A phenylalanine on a β-strand, flanked by the hydrophobic side chains of neighbouring helices, marks this site on the addiction module toxin RelE from Streptacidiphilus. The binder is a helical miniprotein of 71 residues. All structures and binding outcomes here are computed, with no measurements behind them.

Target: MTTPSPMRLFTPAPDQHPGAPRLAFAAHPDAVEDLYDLPADVLDRAVEILRGLVWGDFAGQALHQHGELDLRGCRKLYLRGGDGGWRMVYTERPASRQSSYTREVFLLAAGPRLDLEVYRRAAARLDAMKAAPGPTPARARAARATSPNLPTRHAQPHPAPSTPAPGTRASSAPHR

Starting binder: SRMKSVLELMSMYALSNDEMQEKMKDEDGFVEAAKEFGSQFGFSDEEIKENSDEIRESHRSFLATAEAMSQ

Predicted starting complex, target first:
Amino acid sequence: MTTPSPMRLFTPAPDQHPGAPRLAFAAHPDAVEDLYDLPADVLDRAVEILRGLVWGDFAGQALHQHGELDLRGCRKLYLRGGDGGWRMVYTERPASRQSSYTREVFLLAAGPRLDLEVYRRAAARLDAMKAAPGPTPARARAARATSPNLPTRHAQPHPAPSTPAPGTRASSAPHR
Amino acid sequence: SRMKSVLELMSMYALSNDEMQEKMKDEDGFVEAAKEFGSQFGFSDEEIKENSDEIRESHRSFLATAEAMSQ
Repeated sequence: MTTPSPMRLFTPAPDQHPGAPRLAFAAHPDAVEDLYDLPADVLDRAVEILRGLVWGDFAGQALHQHGELDLRGCRKLYLRGGDGGWRMVYTERPASRQSSYTREVFLLAAGPRLDLEVYRRAAARLDAMKAAPGPTPARARAARATSPNLPTRHAQPHPAPSTPAPGTRASSAPHR
Repeated sequence: SRMKSVLELMSMYALSNDEMQEKMKDEDGFVEAAKEFGSQFGFSDEEIKENSDEIRESHRSFLATAEAMSQ
């Protein structure tokens, strides 16, 4: 499943970002760890693309159900060209009611495309989120707001990616 | 620049997180966030210190974006 990288067509403007973003940004805790694990140049590309995505400069390519991987409602972004490259998977959804935004990007996974690894991660995380009977997305947002986005107490296991919060990294273990 | 990319990611998280956004309005708070966030991506405190001008520029850009959002 290879296409020319659409991210080259929508490179974010370098110094035009003082305008307001159009979308909020959030990430699954395991997706934050995925970003930690990216090669440095791939991380740089990922951030450029996420910025353009959040400013509404472009959108990812829609995903479909593929065998047992049900990624309908998700989109992919190309981080590095070529078939053995890197992808991000996200969904666009209503933002938390506490947000000043109406919609948000929710990053589900970032990683290698090889053997569908990034897609397996995203699907497993979606399944885990559905299987966790709990409060609304507001609770999930509150957890992100306090931990995974910034200096976390338990996310300092960088030589050892310790066990994350329950319901993350559960089955589609990111390869290390 | 890799430092710029990491600071931009931090800023994107903060723009949808009221606690982070408030802490990062203060220059000292922004620098502390940058040290903690950057260490997760392998930047040492010394690398952060050596790039203080870039951090200050990123802080100004963050403030401008946050102000544009609040209109």

That phenylalanine is target F25, and binder helix 1 surrounds it with L9, M12 and Y13. Each mutant is made from the parent sequence, the best design so far, which changes only when a mutant improves on it.

## Mutant 1: M10Y/M12V

In helix 1, M10 has no steady partner, while M12 rests against target F25, L50 and R51. The predicted consequence for complex formation is a loss. No reliable pose emerges; valine is probably too short to fill methionine's place, though M10Y may contribute.

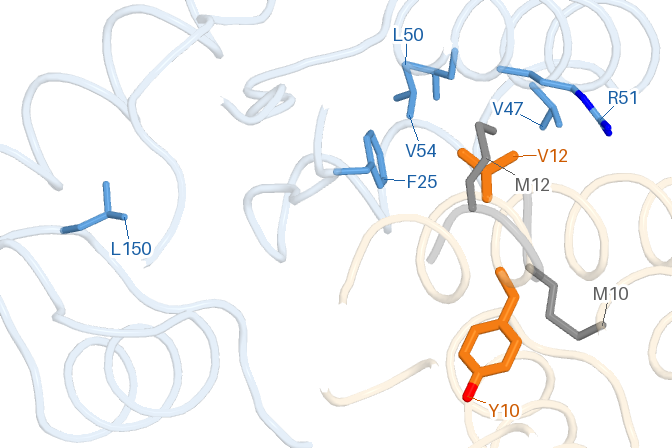
M12V and M10Y with target F25, L50 and R51; old side chains are gray, new ones orange and target residues blue. The close-ups each come from a single predicted structure, whose polar contacts are dashed; a bond that most other predictions lack is treated as absent in the text.

## Mutant 2: E8R/D18E/M69L

Binder E8 forms a salt bridge with target R51, D18 grazes Q98, and M69 lies against P21 and Y101. The mutant is predicted to underperform the parent sequence. It cannot be placed with confidence, and one plausible cause is repulsion between the new arginine and target R51.

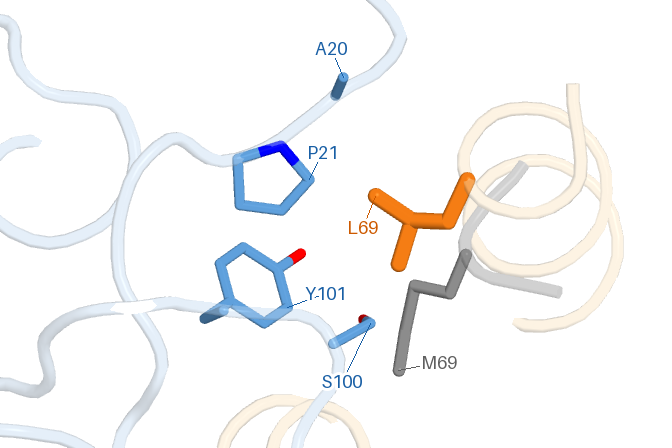
M69L with target A20, P21, S100 and Y101.

## Mutant 3: Y13H/S16M

Binder Y13 contacts target F25 and V32, and S16 hydrogen-bonds to the F25 backbone. In predicted binding, the advantage goes to the parent sequence. The mutant's pose is uncertain. Histidine may be too polar for this patch, or methionine too bulky beside the strand.

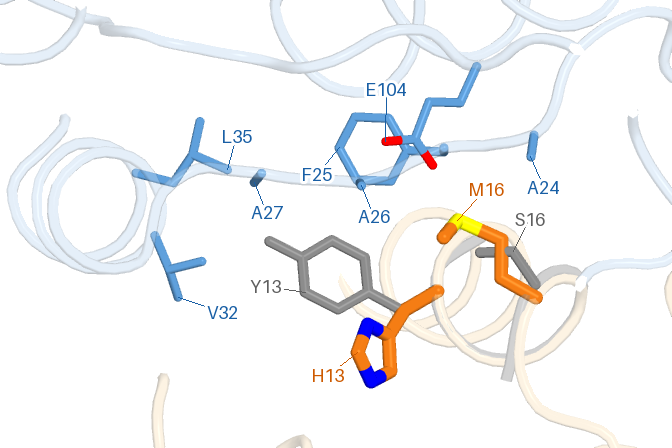
Y13H and S16M with target A24, F25, A26 and V32.

## Mutant 4: Y13L/S16G/T65I

The same two neighbours of target F25 change, along with T65 in helix 5, which leans on target W55. Predicted binding rises sharply, and this becomes the parent sequence.

In a shifted pose, L13 packs against target F25 and A26, G16 skims A24, F25 and S99, and I65 meets P21. Smaller residues may let helix 1 settle better against the strand, although the three contributions cannot be separated.

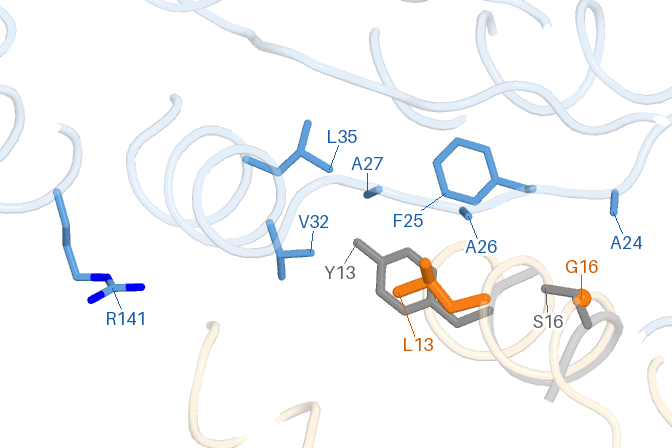
Y13L and S16G with target A24, F25, A26 and V32.

## Mutant 5: G16A/A68L

Binder G16 lightly touches target A24, F25 and S99, as A68 does G19 and A20. The computed result is a loss in complex formation. The binder moves, A16 grazes only F25, and L68 gains nothing for its size. Perhaps even a methyl group is unwelcome at position 16.

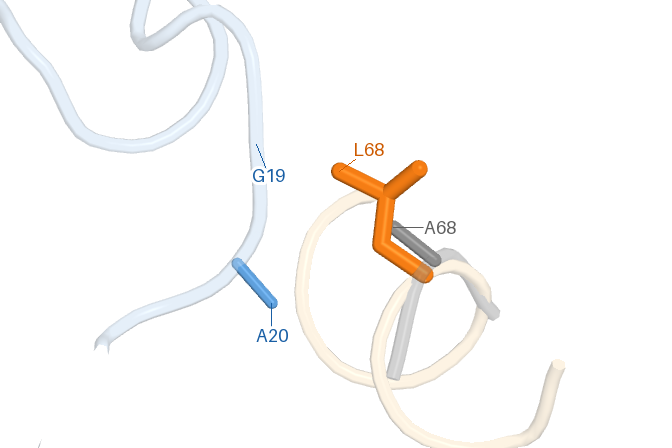
A68L beside target G19 and A20.

## Mutant 6: L13P/M69V

Binder L13 sits on target F25 and A26, and M69 on Y101. The mutant falls far short of the parent sequence in predicted binding. No convincing complex forms in the model, probably because proline, lacking an amide hydrogen, disrupts helix 1 where it meets the strand.

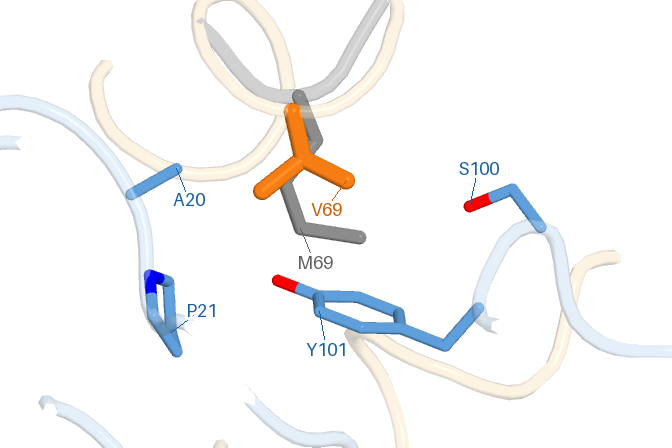
M69V, laid onto the parent's pose, with target A20, P21 and Y101.

## Mutant 7: N17F/Q21R

Neither N17, in the loop after helix 1, nor Q21, in helix 2, holds a steady contact with the target. The predicted advantage goes to the mutant by a wide margin, and both mutations are carried forward.

F17 lies against target S96, Q98 and S99, while R21 just reaches S100. As the pose shifts, the G16 backbone gains hydrogen bonds to target S99 and the S100 backbone. Engaging this loop probably explains the gain, but either mutation could be responsible.

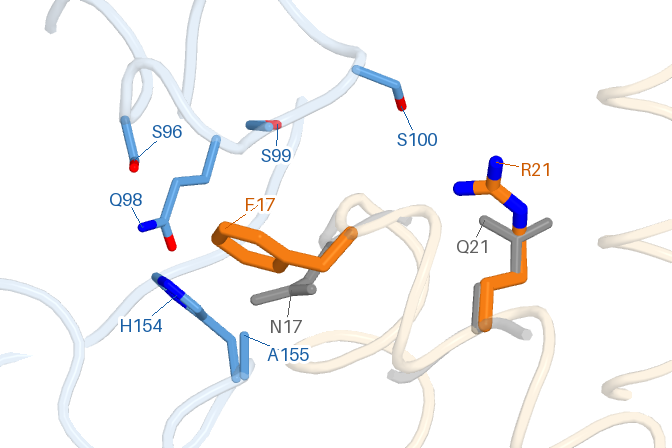
N17F and Q21R with target S96, Q98, S99 and S100, the old binder laid onto the new pose.

## Mutant 8: M12L/M69A

Binder M12 contacts target F25, L50 and R51, while M69 now touches A20 and Y101. Predicted binding drops steeply. L12 keeps the same partners and A69 keeps Y101, but the binder shifts, losing both G16 hydrogen bonds and the F17 contact with target S96. One or both methionines may help position the binder against that loop.

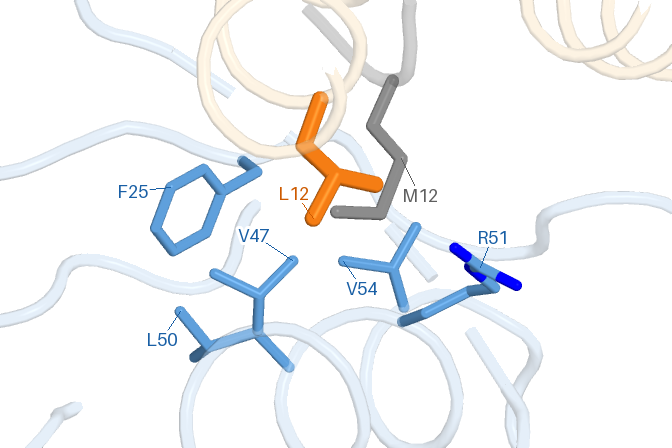
M12L among target F25, V47, L50, R51 and V54.

## Mutant 9: F43M/I65F

F43, in a binder loop, has no lasting target contact, whereas I65 packs against target P21 and W55. The modelled consequence is a large loss of binding. F65 meets target P12 instead, and the G16 hydrogen bonds again disappear. The ring may not fit where isoleucine does, or F43M may disturb the binder's own packing.

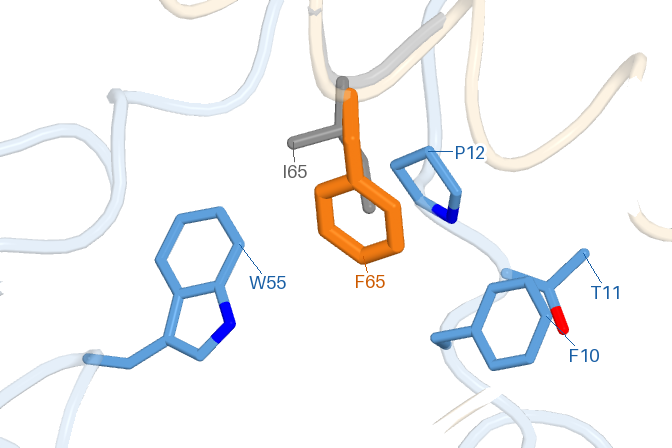
I65F with target F10, T11, P12 and W55, the old binder laid onto the new pose.

## Mutant 10: S5V/E8Q

Binder S5 hydrogen-bonds to target D44 and touches L43 and V47; E8 lies on V47 and pairs with R51. The mutant is predicted to do far worse than the parent sequence. V5 retains only L43, Q8 merely brushes its old partners, and binder L9 slips off target F25. The lost hydroxyl and charge probably help hold helix 1 in register.

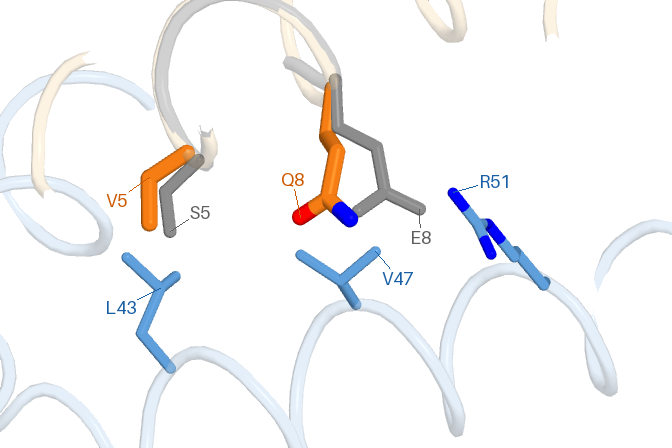
S5V and E8Q with target L43, V47 and R51, the old binder laid onto the new pose.

## Mutant 11: G42F/M69K

Binder loop residue G42 grazes target Y36, and M69 rests on A20 and Y101. The prediction strongly favors the parent sequence. With no dependable pose, the cause is conjecture: the loop may need glycine's flexibility, or lysine's charge may suit methionine's niche poorly.

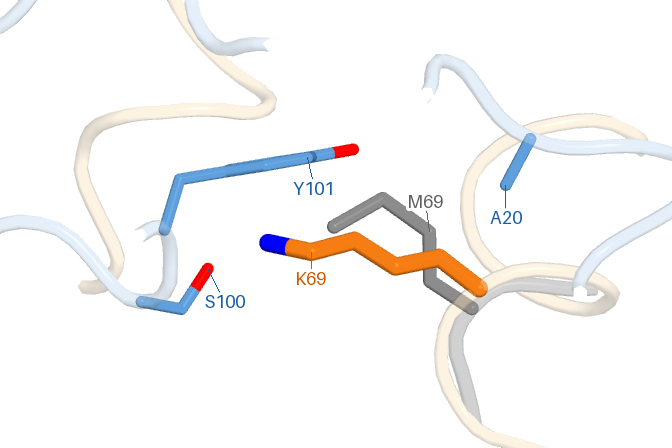
M69K, laid onto the parent's pose, with target A20, S100 and Y101.

## Mutant 12: R2L/S5M

Early in helix 1, R2 lies against target Y36 and A40, and S5 hydrogen-bonds to D44. Computed binding is far down. L2 only brushes target L43, and M5 touches D44 without the hydrogen bond. A new bond from binder D18 to target S100 apparently cannot make up for these lost contacts.

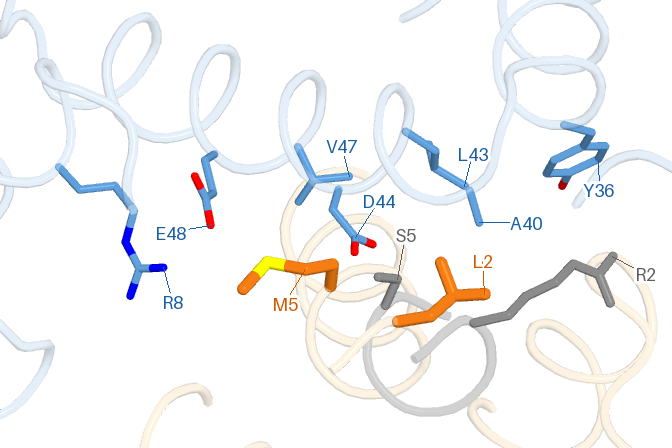
R2L and S5M with target Y36, A40, L43 and D44.

## Mutant 13: Q40L/F41Q

In helix 3, Q40 skims target V32 and Y36, while F41 packs against V32, L35 and Y36. The mutations make about no difference to predicted complex formation, so the parent sequence stays.

Neither new residue keeps a steady contact, but the binder shifts, bringing V6 and L9 onto target Y36 and L15 onto P21. Helix 1 seems to compensate for the missing ring.

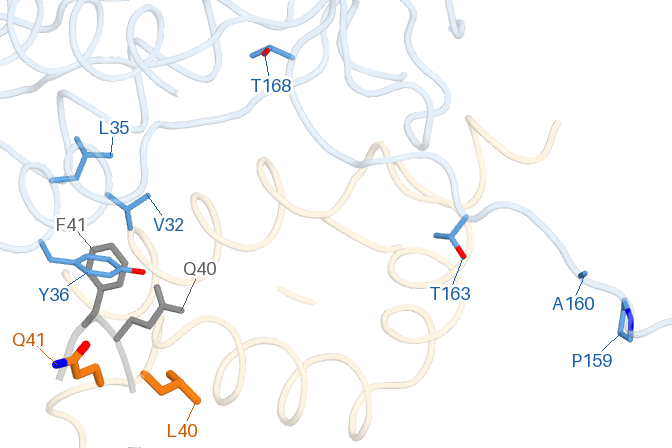
Q40L and F41Q with target V32, L35 and Y36.

## Mutant 14: F17N/E36T

Binder F17, which covers target S96, Q98 and S99, reverts to asparagine; E36 in helix 3 has no steady partner. The mutant outperforms the parent sequence in predicted binding and replaces it.

N17 hydrogen-bonds to target Q98, and D18 adds packing and a backbone-to-backbone bond there. Meanwhile G16 loses its bond to target S100, R2 its packing on Y36, and M12 its contact with R51. Polar pairing may suit this loop better than an aromatic ring. T36 has no steady contact, but could act indirectly.

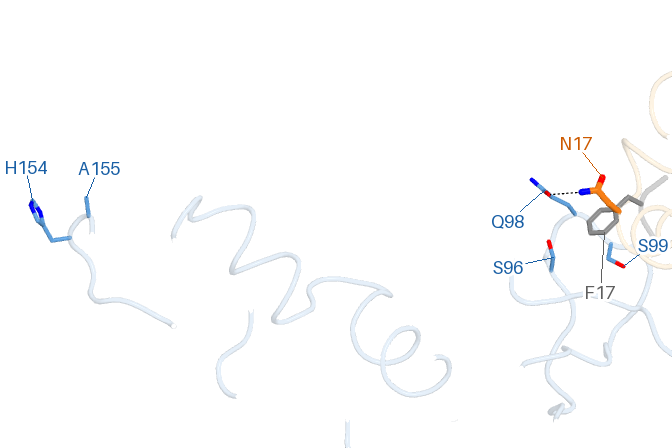
F17N with target S96, Q98 and S99.

## Mutant 15: L13Q/K23E

Binder L13 lies on target F25 and A26, while K23 in helix 2 makes no consistent contact. The parent sequence has a large predicted advantage. Q13 scarcely reaches F25, and in the altered pose D18 loses its packing against target Q98 and S99. A polar amide is probably a poor substitute for leucine beside the ring.

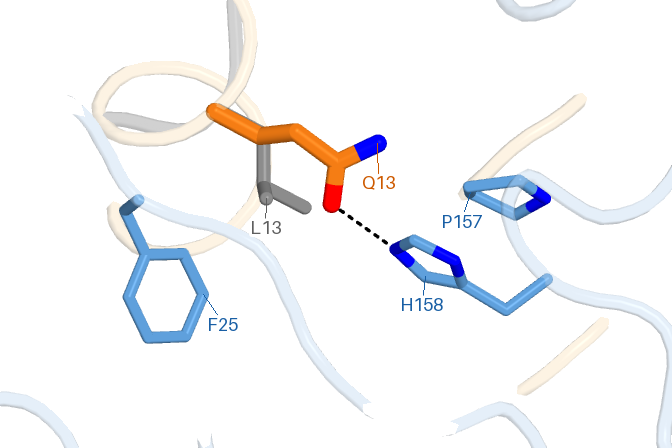
L13Q with target F25, P157 and H158, the old binder laid onto the new pose.

## Mutant 16: R21D/F41P

Binder R21 grazes target S100, and F41 nestles among V32, L35, Y36 and L43. Predicted binding falls a long way. Neither replacement holds a contact, and D18 stops packing against the target loop. Since glutamine at 41 is tolerated in mutant 13, losing the ring seems an insufficient explanation; proline may distort helix 3, or the charge reversal may unsettle helix 2.

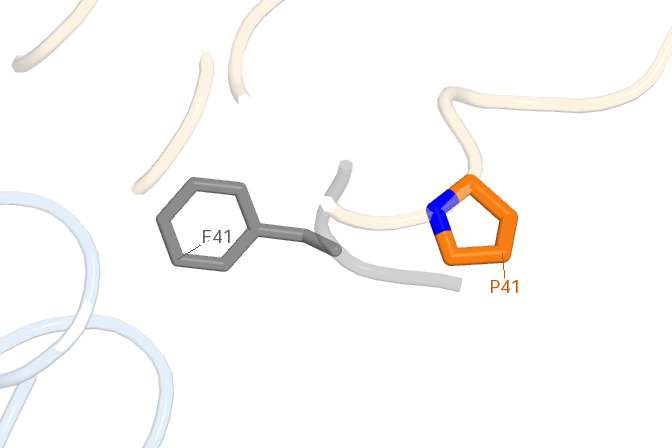
F41P, the old binder laid onto the new pose, with no target residue close enough to draw.

## Mutant 17: R2W/N17Y

Binder R2 now only skims target Y36, A40, L43 and D44, while N17 hydrogen-bonds to Q98. The mutant is expected to underperform the parent sequence by a wide margin. Its pose is unresolved, so contacts offer no explanation. Position 17 has already accommodated a ring, which casts some suspicion on the tryptophan.

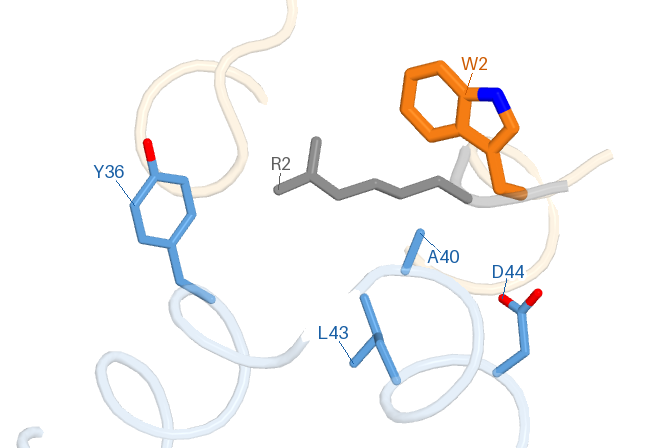
R2W, laid onto the parent's pose, with target Y36, A40, L43 and D44.

## Mutant 18: E8Q/M12D

Binder E8 touches target V47 and forms the salt bridge to R51, and M12 contacts F25 and L50. The computed advantage lies heavily with the parent sequence. No trustworthy pose remains, plausibly because the mutations remove an ion pair and put a carboxylate against a hydrophobic patch.

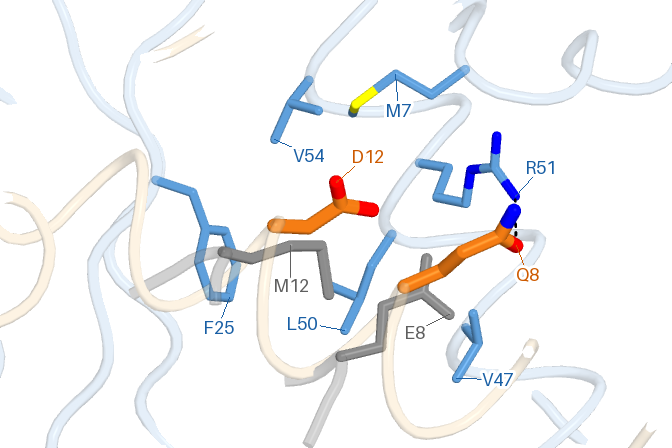
E8Q and M12D with target F25, V47, L50 and R51.

## The design and its interface

The best design is mutant 14, predicted to bind far better than the start, with a confidently modelled interface. Its net mutations are Y13L/S16G/Q21R/E36T/T65I.

Final binder: SRMKSVLELMSMLALGNDEMREKMKDEDGFVEAAKTFGSQFGFSDEEIKENSDEIRESHRSFLAIAEAMSQ

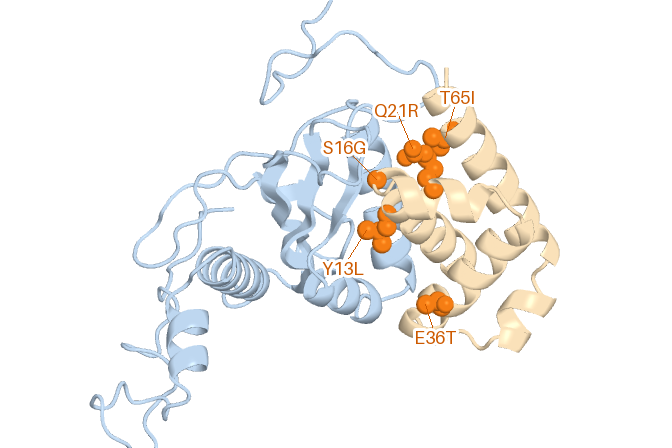
The whole final complex, with the target pale blue, the binder pale orange and side chains that differ from the start as orange spheres.

Because mutations always come in groups here, the preferences at single positions are inferences. The predictions favor an intact helix 1 that surrounds target F25 with aliphatic side chains: L9, an unbranched M12 and L13. Beside these, they favor a small hydrogen-bonding residue at 5 for target D44 and a negative charge at 8 for R51.

Against the target's Q98–S100 loop, they favor glycine at 16 followed by N17 and D18, hydrogen-bonding largely through backbone groups, with R21 nearby. In helix 5, they favor isoleucine at 65 against target A20, P21 and W55, and methionine at 69 against Y101. Binder F41 covers the patch around target L35 and Y36, but appears replaceable.

The changes to avoid, on these predictions, are prolines in the contacting helices, polar residues at 12 or 13, added bulk at 2, 16 or 65, replacement of either interface methionine, and loss of the polar partners for target D44 and R51.